Client: The target is a DUF5666 domain-containing protein from Planctomycetota: MPRLRLPLMLLLVSLGGCAAQSPPNADLTLPGASVVTVDGWQLEARGEFLDPERVQVRIDLVIRKVGDPSRVIASPTMTTIVGEDSVIESAGNGNDVTCSVSTVRKGSGVQVTVTSVITRDGRAVSRPSLRFNLD

The starting minibinder is: MFEIEYDYDPDRPEREIEERVTGDDGREYTFRLRYRSKSGSSSRRRSGYRFTVRLPLFPWDDD

Predicted starting complex, target first:
């Protein structure tokens, strides 16, 4: 089993998407990445530390509409400080994607929680969310 | 793809940034960033902070 020491390459898509009422939709501890599909919309998130003190993290998000082929709707990237919350919104052509990112120190690592709302014509059509750990 | 970079200011409890960007399809998209520092006293300071937004700006077409 290959173990990649490059967190950038540890984007594992092994998560069976599960729509849940309570955030996050998937509460799995994965090395640096997670993905979930809810109602035909996929949220993928990756994270990595940018500094040796593990104070800064980079979070890469990808929102896709599942289809043939699937289409990337937005792929925000953010650099933030552990313990701060951020909300990113992208709107256009009557559609809106909002992502909320929270980071919390958990032991020597960081737990990242991402919640999202995909809105079409003023109505939420999907709320994918996920949680993963960075070590 | 567009990259937009902002510096964080953790001493402000709440900030909104709004940008209009033109996608590769020629359409305009509105990007909004809202961030909020947690009320804890462990706010980190600016230097070394970056907020980068990459906007692939694919059209959101109805199938």
């Amino acid at each position: 089993m290959p173990r990649l020491r490059l967190p950038l390459m540890l984007l594992l898509v092994s998560l069976g998407g599960c729509a849940a009422q309570s955030p996050p939709n998937a509460d799995l501890t994965l090395p640096g990445a997670s993905v979930v599909t809810v109602d035909g919309w996929q949220l993928e998130a990756r994270g990595e530390f940018l500094d040796p003190e593990r104070v800064q993290v980079r979070i890469d998000l990808v929102i896709r509409k599942v289809g043939d082929p699937s289409r990337v709707i937005a792929s925000p990237t953010m650099t933030t400080i552990v313990g701060e919350d951020s909300v990113i919104e992208s709107a256009g052509n009557g559609n809106d994607v909002t992502c909320s990112v929270s980071t919390v120190r958990k032991g020597s690592g960081v737990q990242v929680t991402v919640t999202s709302v995909i809105t079409r014509d003023g109505r939420a059509v999907s709320r994918p969310s996920l949680r993963f750990n960075l070590d | 793809m567009f990259e937009i970079e902002y510096d964080y200011d953790p001493d402000r409890p709440e900030r909104e940034i709004e940008e209009r960007v033109t996608g590769d399809d020629g359409r305009e998209y509105t990007f909004r960033l809202r961030y909020r520092s947690k009320s804890g006293s462990s706010s980190r300071r600016r230097s070394g902070y970056r907020f980068t937004v990459r906007l692939p700006l694919f059209p959101w077409d109805d199938d």

Consultant: All structures and binding effects here are computed rather than measured, and may be mistaken.

Client: Should Y29W/R34Q/R54H be considered a gain-of-binding variant?

Consultant: No, it is predicted to be neutral. Neither it nor the starting design settles reliably on the target, so there are no contacts to compare. The start remains the current lead.

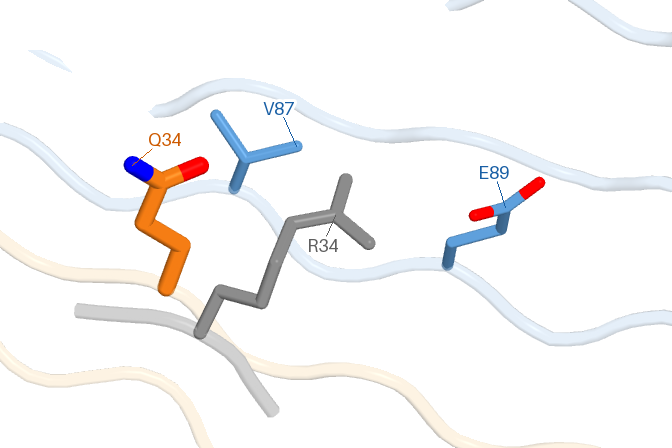
R34Q near target Val87 and Glu89, with the old side chain gray, the new one orange and target residues blue. Here and below, any dashes link polar atoms that lie close in one sampled model; the description keeps to bonds found in a majority of the models.

Client: What is the impact of F51Y/T52S/F58K on binding strength?

Consultant: Predicted strength is essentially unaffected. These substitutions in the binder's fourth strand and following loop leave its placement uncertain, and are dropped.

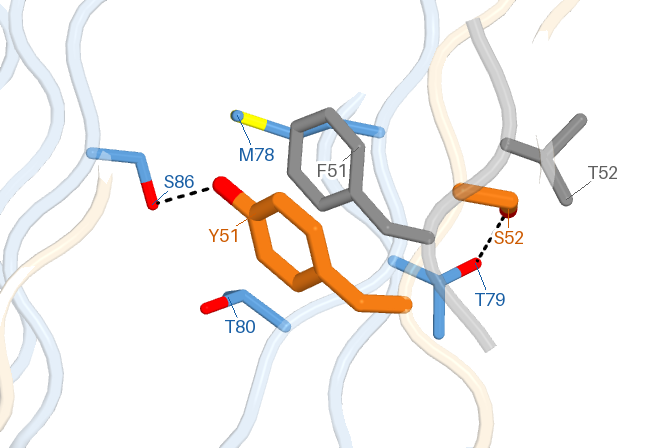
F51Y/T52S near target Met78, Thr79 and Thr80, with the old binder overlaid on the new pose.

Client: If D63G were made, would binding suffer?

Consultant: No, it is expected to hold steady. Removing the binder's last acidic side chain still yields no convincing complex, so the start stays.

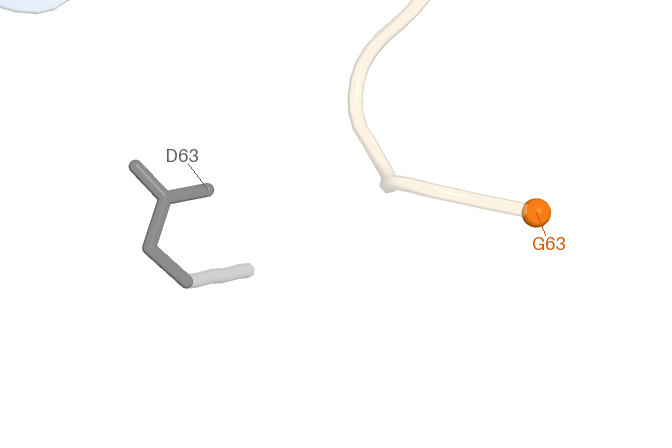
D63G, with the old binder overlaid on the new pose and no target residue close enough to draw.

Client: Could F51N cost the binder some grip?

Consultant: No, the modelled grip tightens, and a credible complex appears. Asn51, in the fourth strand, hydrogen-bonds to target Gln56 and Thr79 and rests against the latter. A small amide probably suits these polar neighbors better than an aromatic ring. This becomes the current lead.

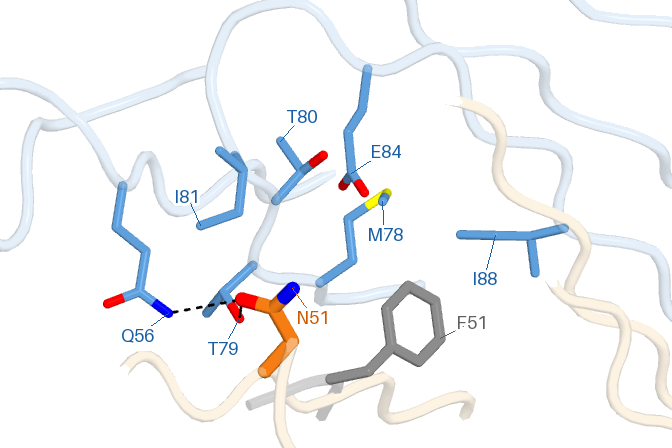
F51N among target residues including Gln56 and Thr79.

Client: Does F31Y gain or lose affinity?

Consultant: Neither; predicted affinity barely moves. In the third strand, Phe31 lies against target Ile88, whereas tyrosine meets Ser90. Binder Leu55 picks up Ile88, perhaps compensating. Phe31 stays.

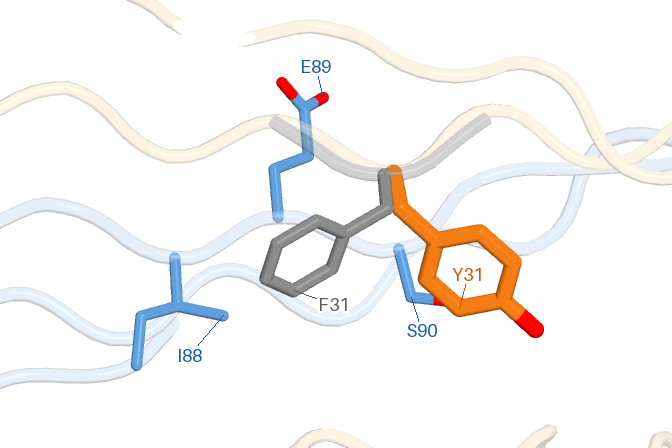
F31Y beside target Ile88, Glu89 and Ser90.

Client: Should V53S/R54L count as a gain of binding?

Consultant: No, it loses heavily in the predictions, and its placement becomes unreliable. In the current lead's fourth strand, Val53 touches target Ile88 and Arg54 pairs backbone to backbone with target Thr77. Serine may be too polar for Ile88, but the substitutions cannot be judged separately. Both are dropped.

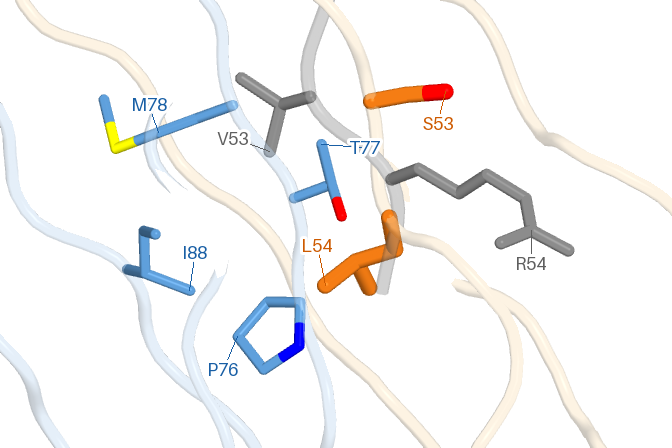
V53S/R54L near target Pro76, Thr77, Met78 and Ile88.

Client: How does P56R affect binding strength?

Consultant: Predicted strength increases. Binder Pro56 only grazes target Ser75, while arginine forms a backbone hydrogen bond with it. Proline lacks a backbone NH, so replacing it plausibly extends the fourth strand's pairing. Binder Phe58 also pairs with target Ile73, and binder Arg34 gains a salt bridge to Glu89, though Asp62 loses one to target Lys65. This is now the current lead.

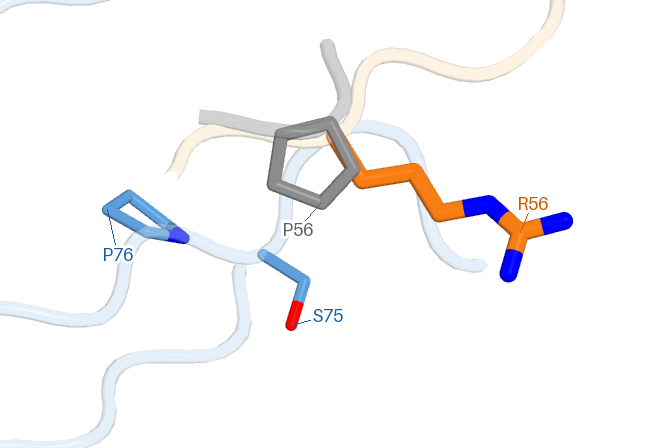
P56R beside target Ser75 and Pro76.

Client: Would binding suffer with K38R?

Consultant: No, it should hold steady in the model. Either side chain in this binder loop lies against target Asp85 and forms a salt bridge with it. Arginine adds a backbone bond to target Gly83 without evident benefit, so Lys38 stays.

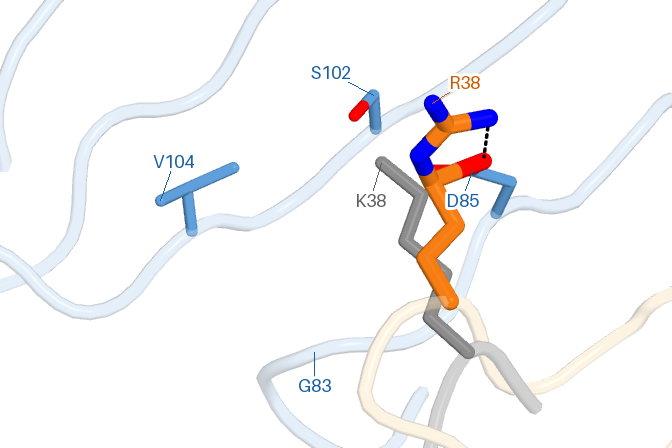
K38R near target Gly83 and Asp85.

Client: Could T52S loosen the grip?

Consultant: No, the computed grip stays about the same. Both fourth-strand residues hydrogen-bond to target Thr79 through the backbone, so threonine's methyl seems dispensable. The current lead is unchanged.

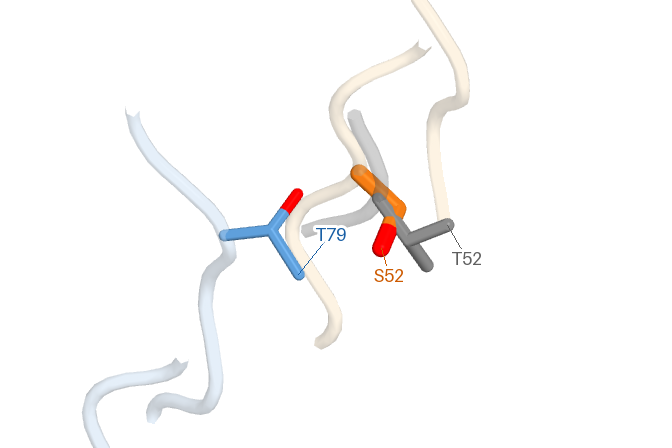
T52S beside target Thr79.

Client: Tell me whether K38Y gains or loses affinity.

Consultant: Neither, by prediction. Tyrosine trades lysine's salt bridge and packing with target Asp85 for contact with Gly83, while binder Trp60 reaches target Thr119. The bridge appears replaceable, but the variant is not adopted.

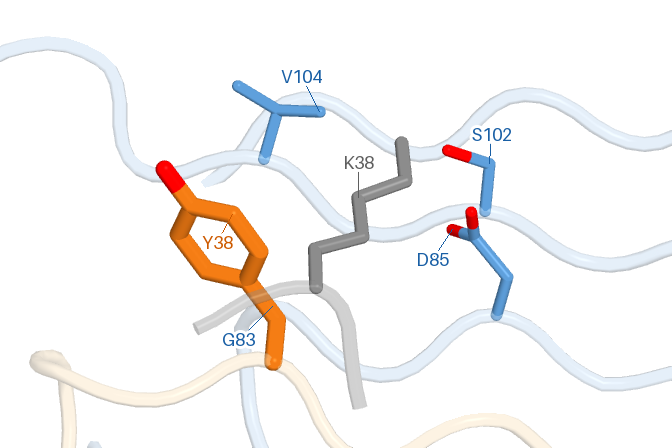
K38Y near target Gly83 and Asp85.

Client: Is P10A/L55F/D63G a gain-of-binding variant?

Consultant: Yes, it gains predicted binding. In the fourth strand, Leu55 touches target Pro76, while the larger phenylalanine also reaches Ile88 and Ser90, plausibly covering that largely nonpolar patch better. Loop residue Ala10 meets target Ile81, where proline had no lasting contact, and binder Tyr8 leaves it. Binder position 63 has no stable partner either way. No single substitution can take the credit, and all three enter the current lead.

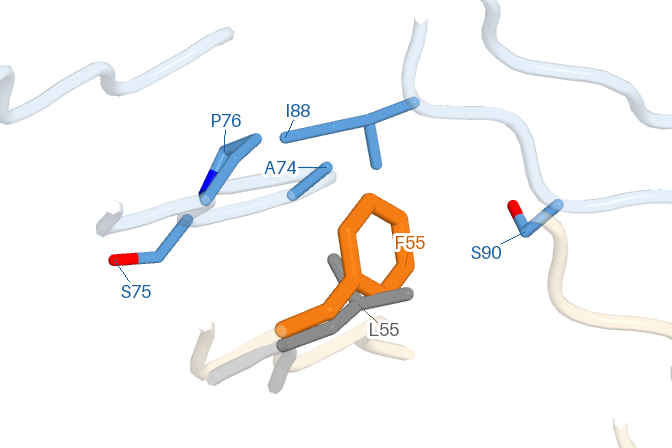
L55F near target Pro76, Ile88 and Ser90.

Client: Identify the impact of R54M.

Consultant: Predicted binding strength falls sharply. Methionine keeps arginine's backbone bond to target Thr77, so local contacts don't explain the drop. Elsewhere packing shifts, with binder Ala10 leaving target Ile81 and binder Phe31 leaving Ile88. Arg54 stays.

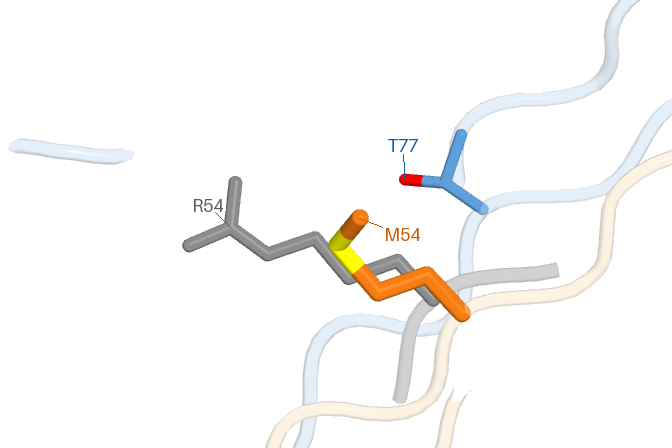
R54M beside target Thr77.

Client: If L33F/K38R were made, would binding suffer?

Consultant: No, predicted binding actually improves. Third-strand Leu33 only brushes target Val87 and Ile88, whereas phenylalanine sits against Ile88, which binder Val53 now contacts too. Arg38 keeps lysine's contacts, adding packing with target Gly83 and a hydrogen bond to Thr103's backbone. K38R alone was neutral earlier, hinting that fuller hydrophobic packing matters, but L33F is never isolated. Both join the current lead.

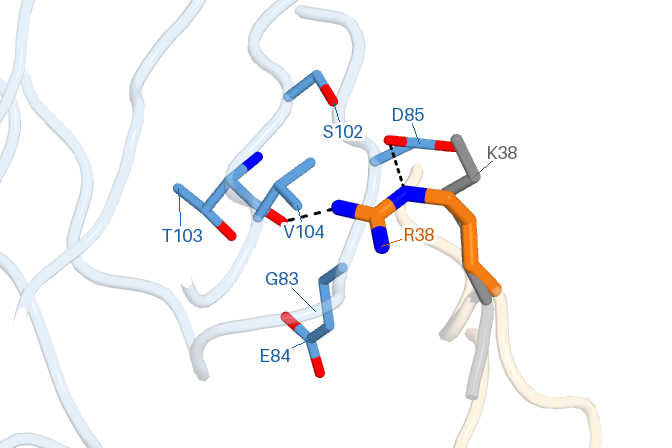
K38R near target Gly83, Asp85 and Thr103.

Client: Could R54Q cost some grip?

Consultant: Yes, the modelled grip loosens greatly. The backbone bond to target Thr77 survives, while binder Ala10 and Phe31 again lose Ile81 and Ile88. Polar glutamine fails much as methionine does, so arginine's charge may matter, though no contact shows how. Arg54 is kept.

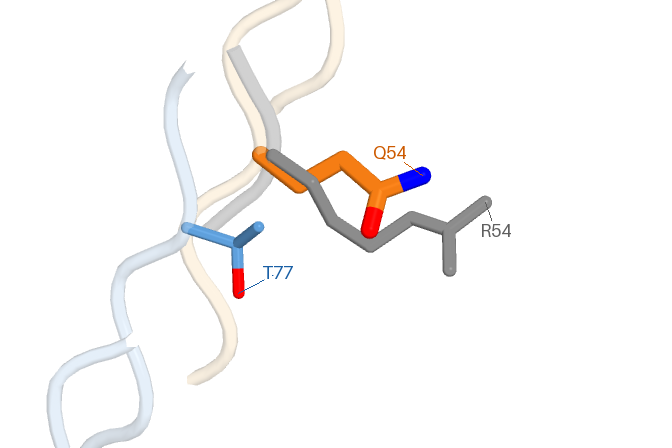
R54Q beside target Thr77.

Client: Does Y29K/R32M gain or lose affinity?

Consultant: It loses a great deal of predicted affinity, and no dependable pose remains. In the current lead's third strand, Tyr29 lies against target Gly92, and Arg32 makes a backbone bond and a salt bridge with target Glu89. Losing the ring, the bridge or both could be responsible. Neither substitution is kept.

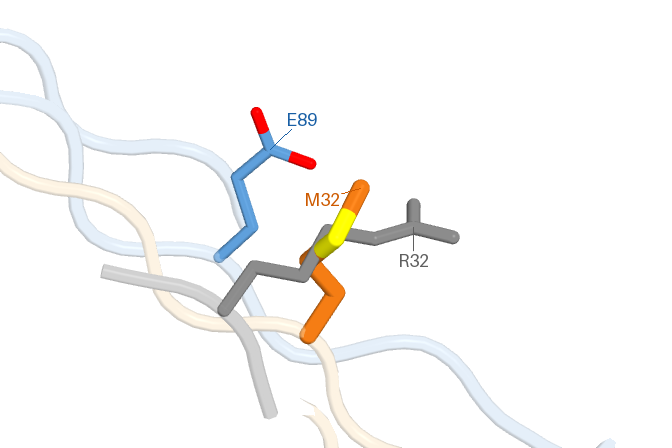
R32M near target Glu89, with the variant overlaid on the earlier design's pose.

Client: Should R45K be considered a gain of binding?

Consultant: No, it comes out neutral in the model. Loop residue Arg45 forms a salt bridge with target Glu53, while lysine merely skims target Val55. Binder Tyr29 gains contact with target Asn93. That bridge seems to contribute little, and the current lead stands.

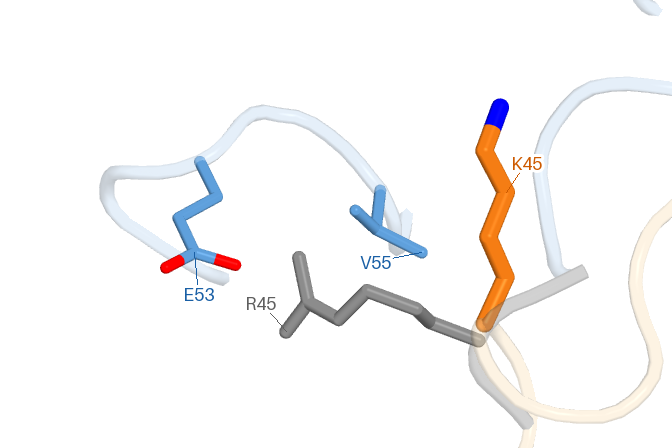
R45K near target Glu53 and Val55.

Client: Which design is best overall?

Consultant: The one carrying P10A/L33F/K38R/F51N/L55F/P56R/D63G, with a confidently modelled interface and far better predicted binding than the start: MFEIEYDYDADRPEREIEERVTGDDGREYTFRFRYRSRSGSSSRRRSGYRNTVRFRLFPWDDG

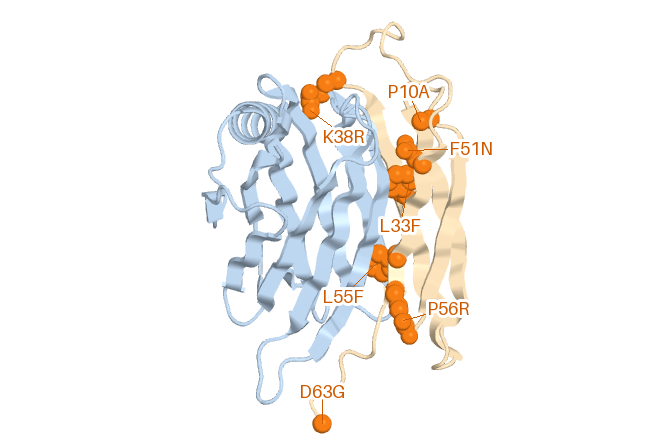
The final complex, with the target pale blue, the binder pale orange and side chains that differ from the start as orange spheres.

Client: What does this target want from a binder?

Consultant: The predictions favor backbone pairing along two target strands: binder residues 30 to 38 against the stretch from Ala91 to Gly83, and 52 to 58 against Thr79 to Ile73. Binder position 51 suits a small polar amide, and 56 a residue with a free backbone NH.

They also favor hydrophobic side chains around target Ile88, supplied by binder Phe31, Phe33, Val53 and Phe55. Binder Trp60 covers another patch, including target Trp41, Ile73, Val97 and Ile118, though it is never varied. Binder Arg32 and Arg34 complement target Glu89, while the loop salt bridges at binder positions 38 and 45 look more forgiving.

The predictions argue against phenylalanine at binder position 51, proline at 56, and giving up Tyr29 and Arg32 together. Binder Arg54 is best left in place, since every replacement tried in a docked design comes with a large predicted loss.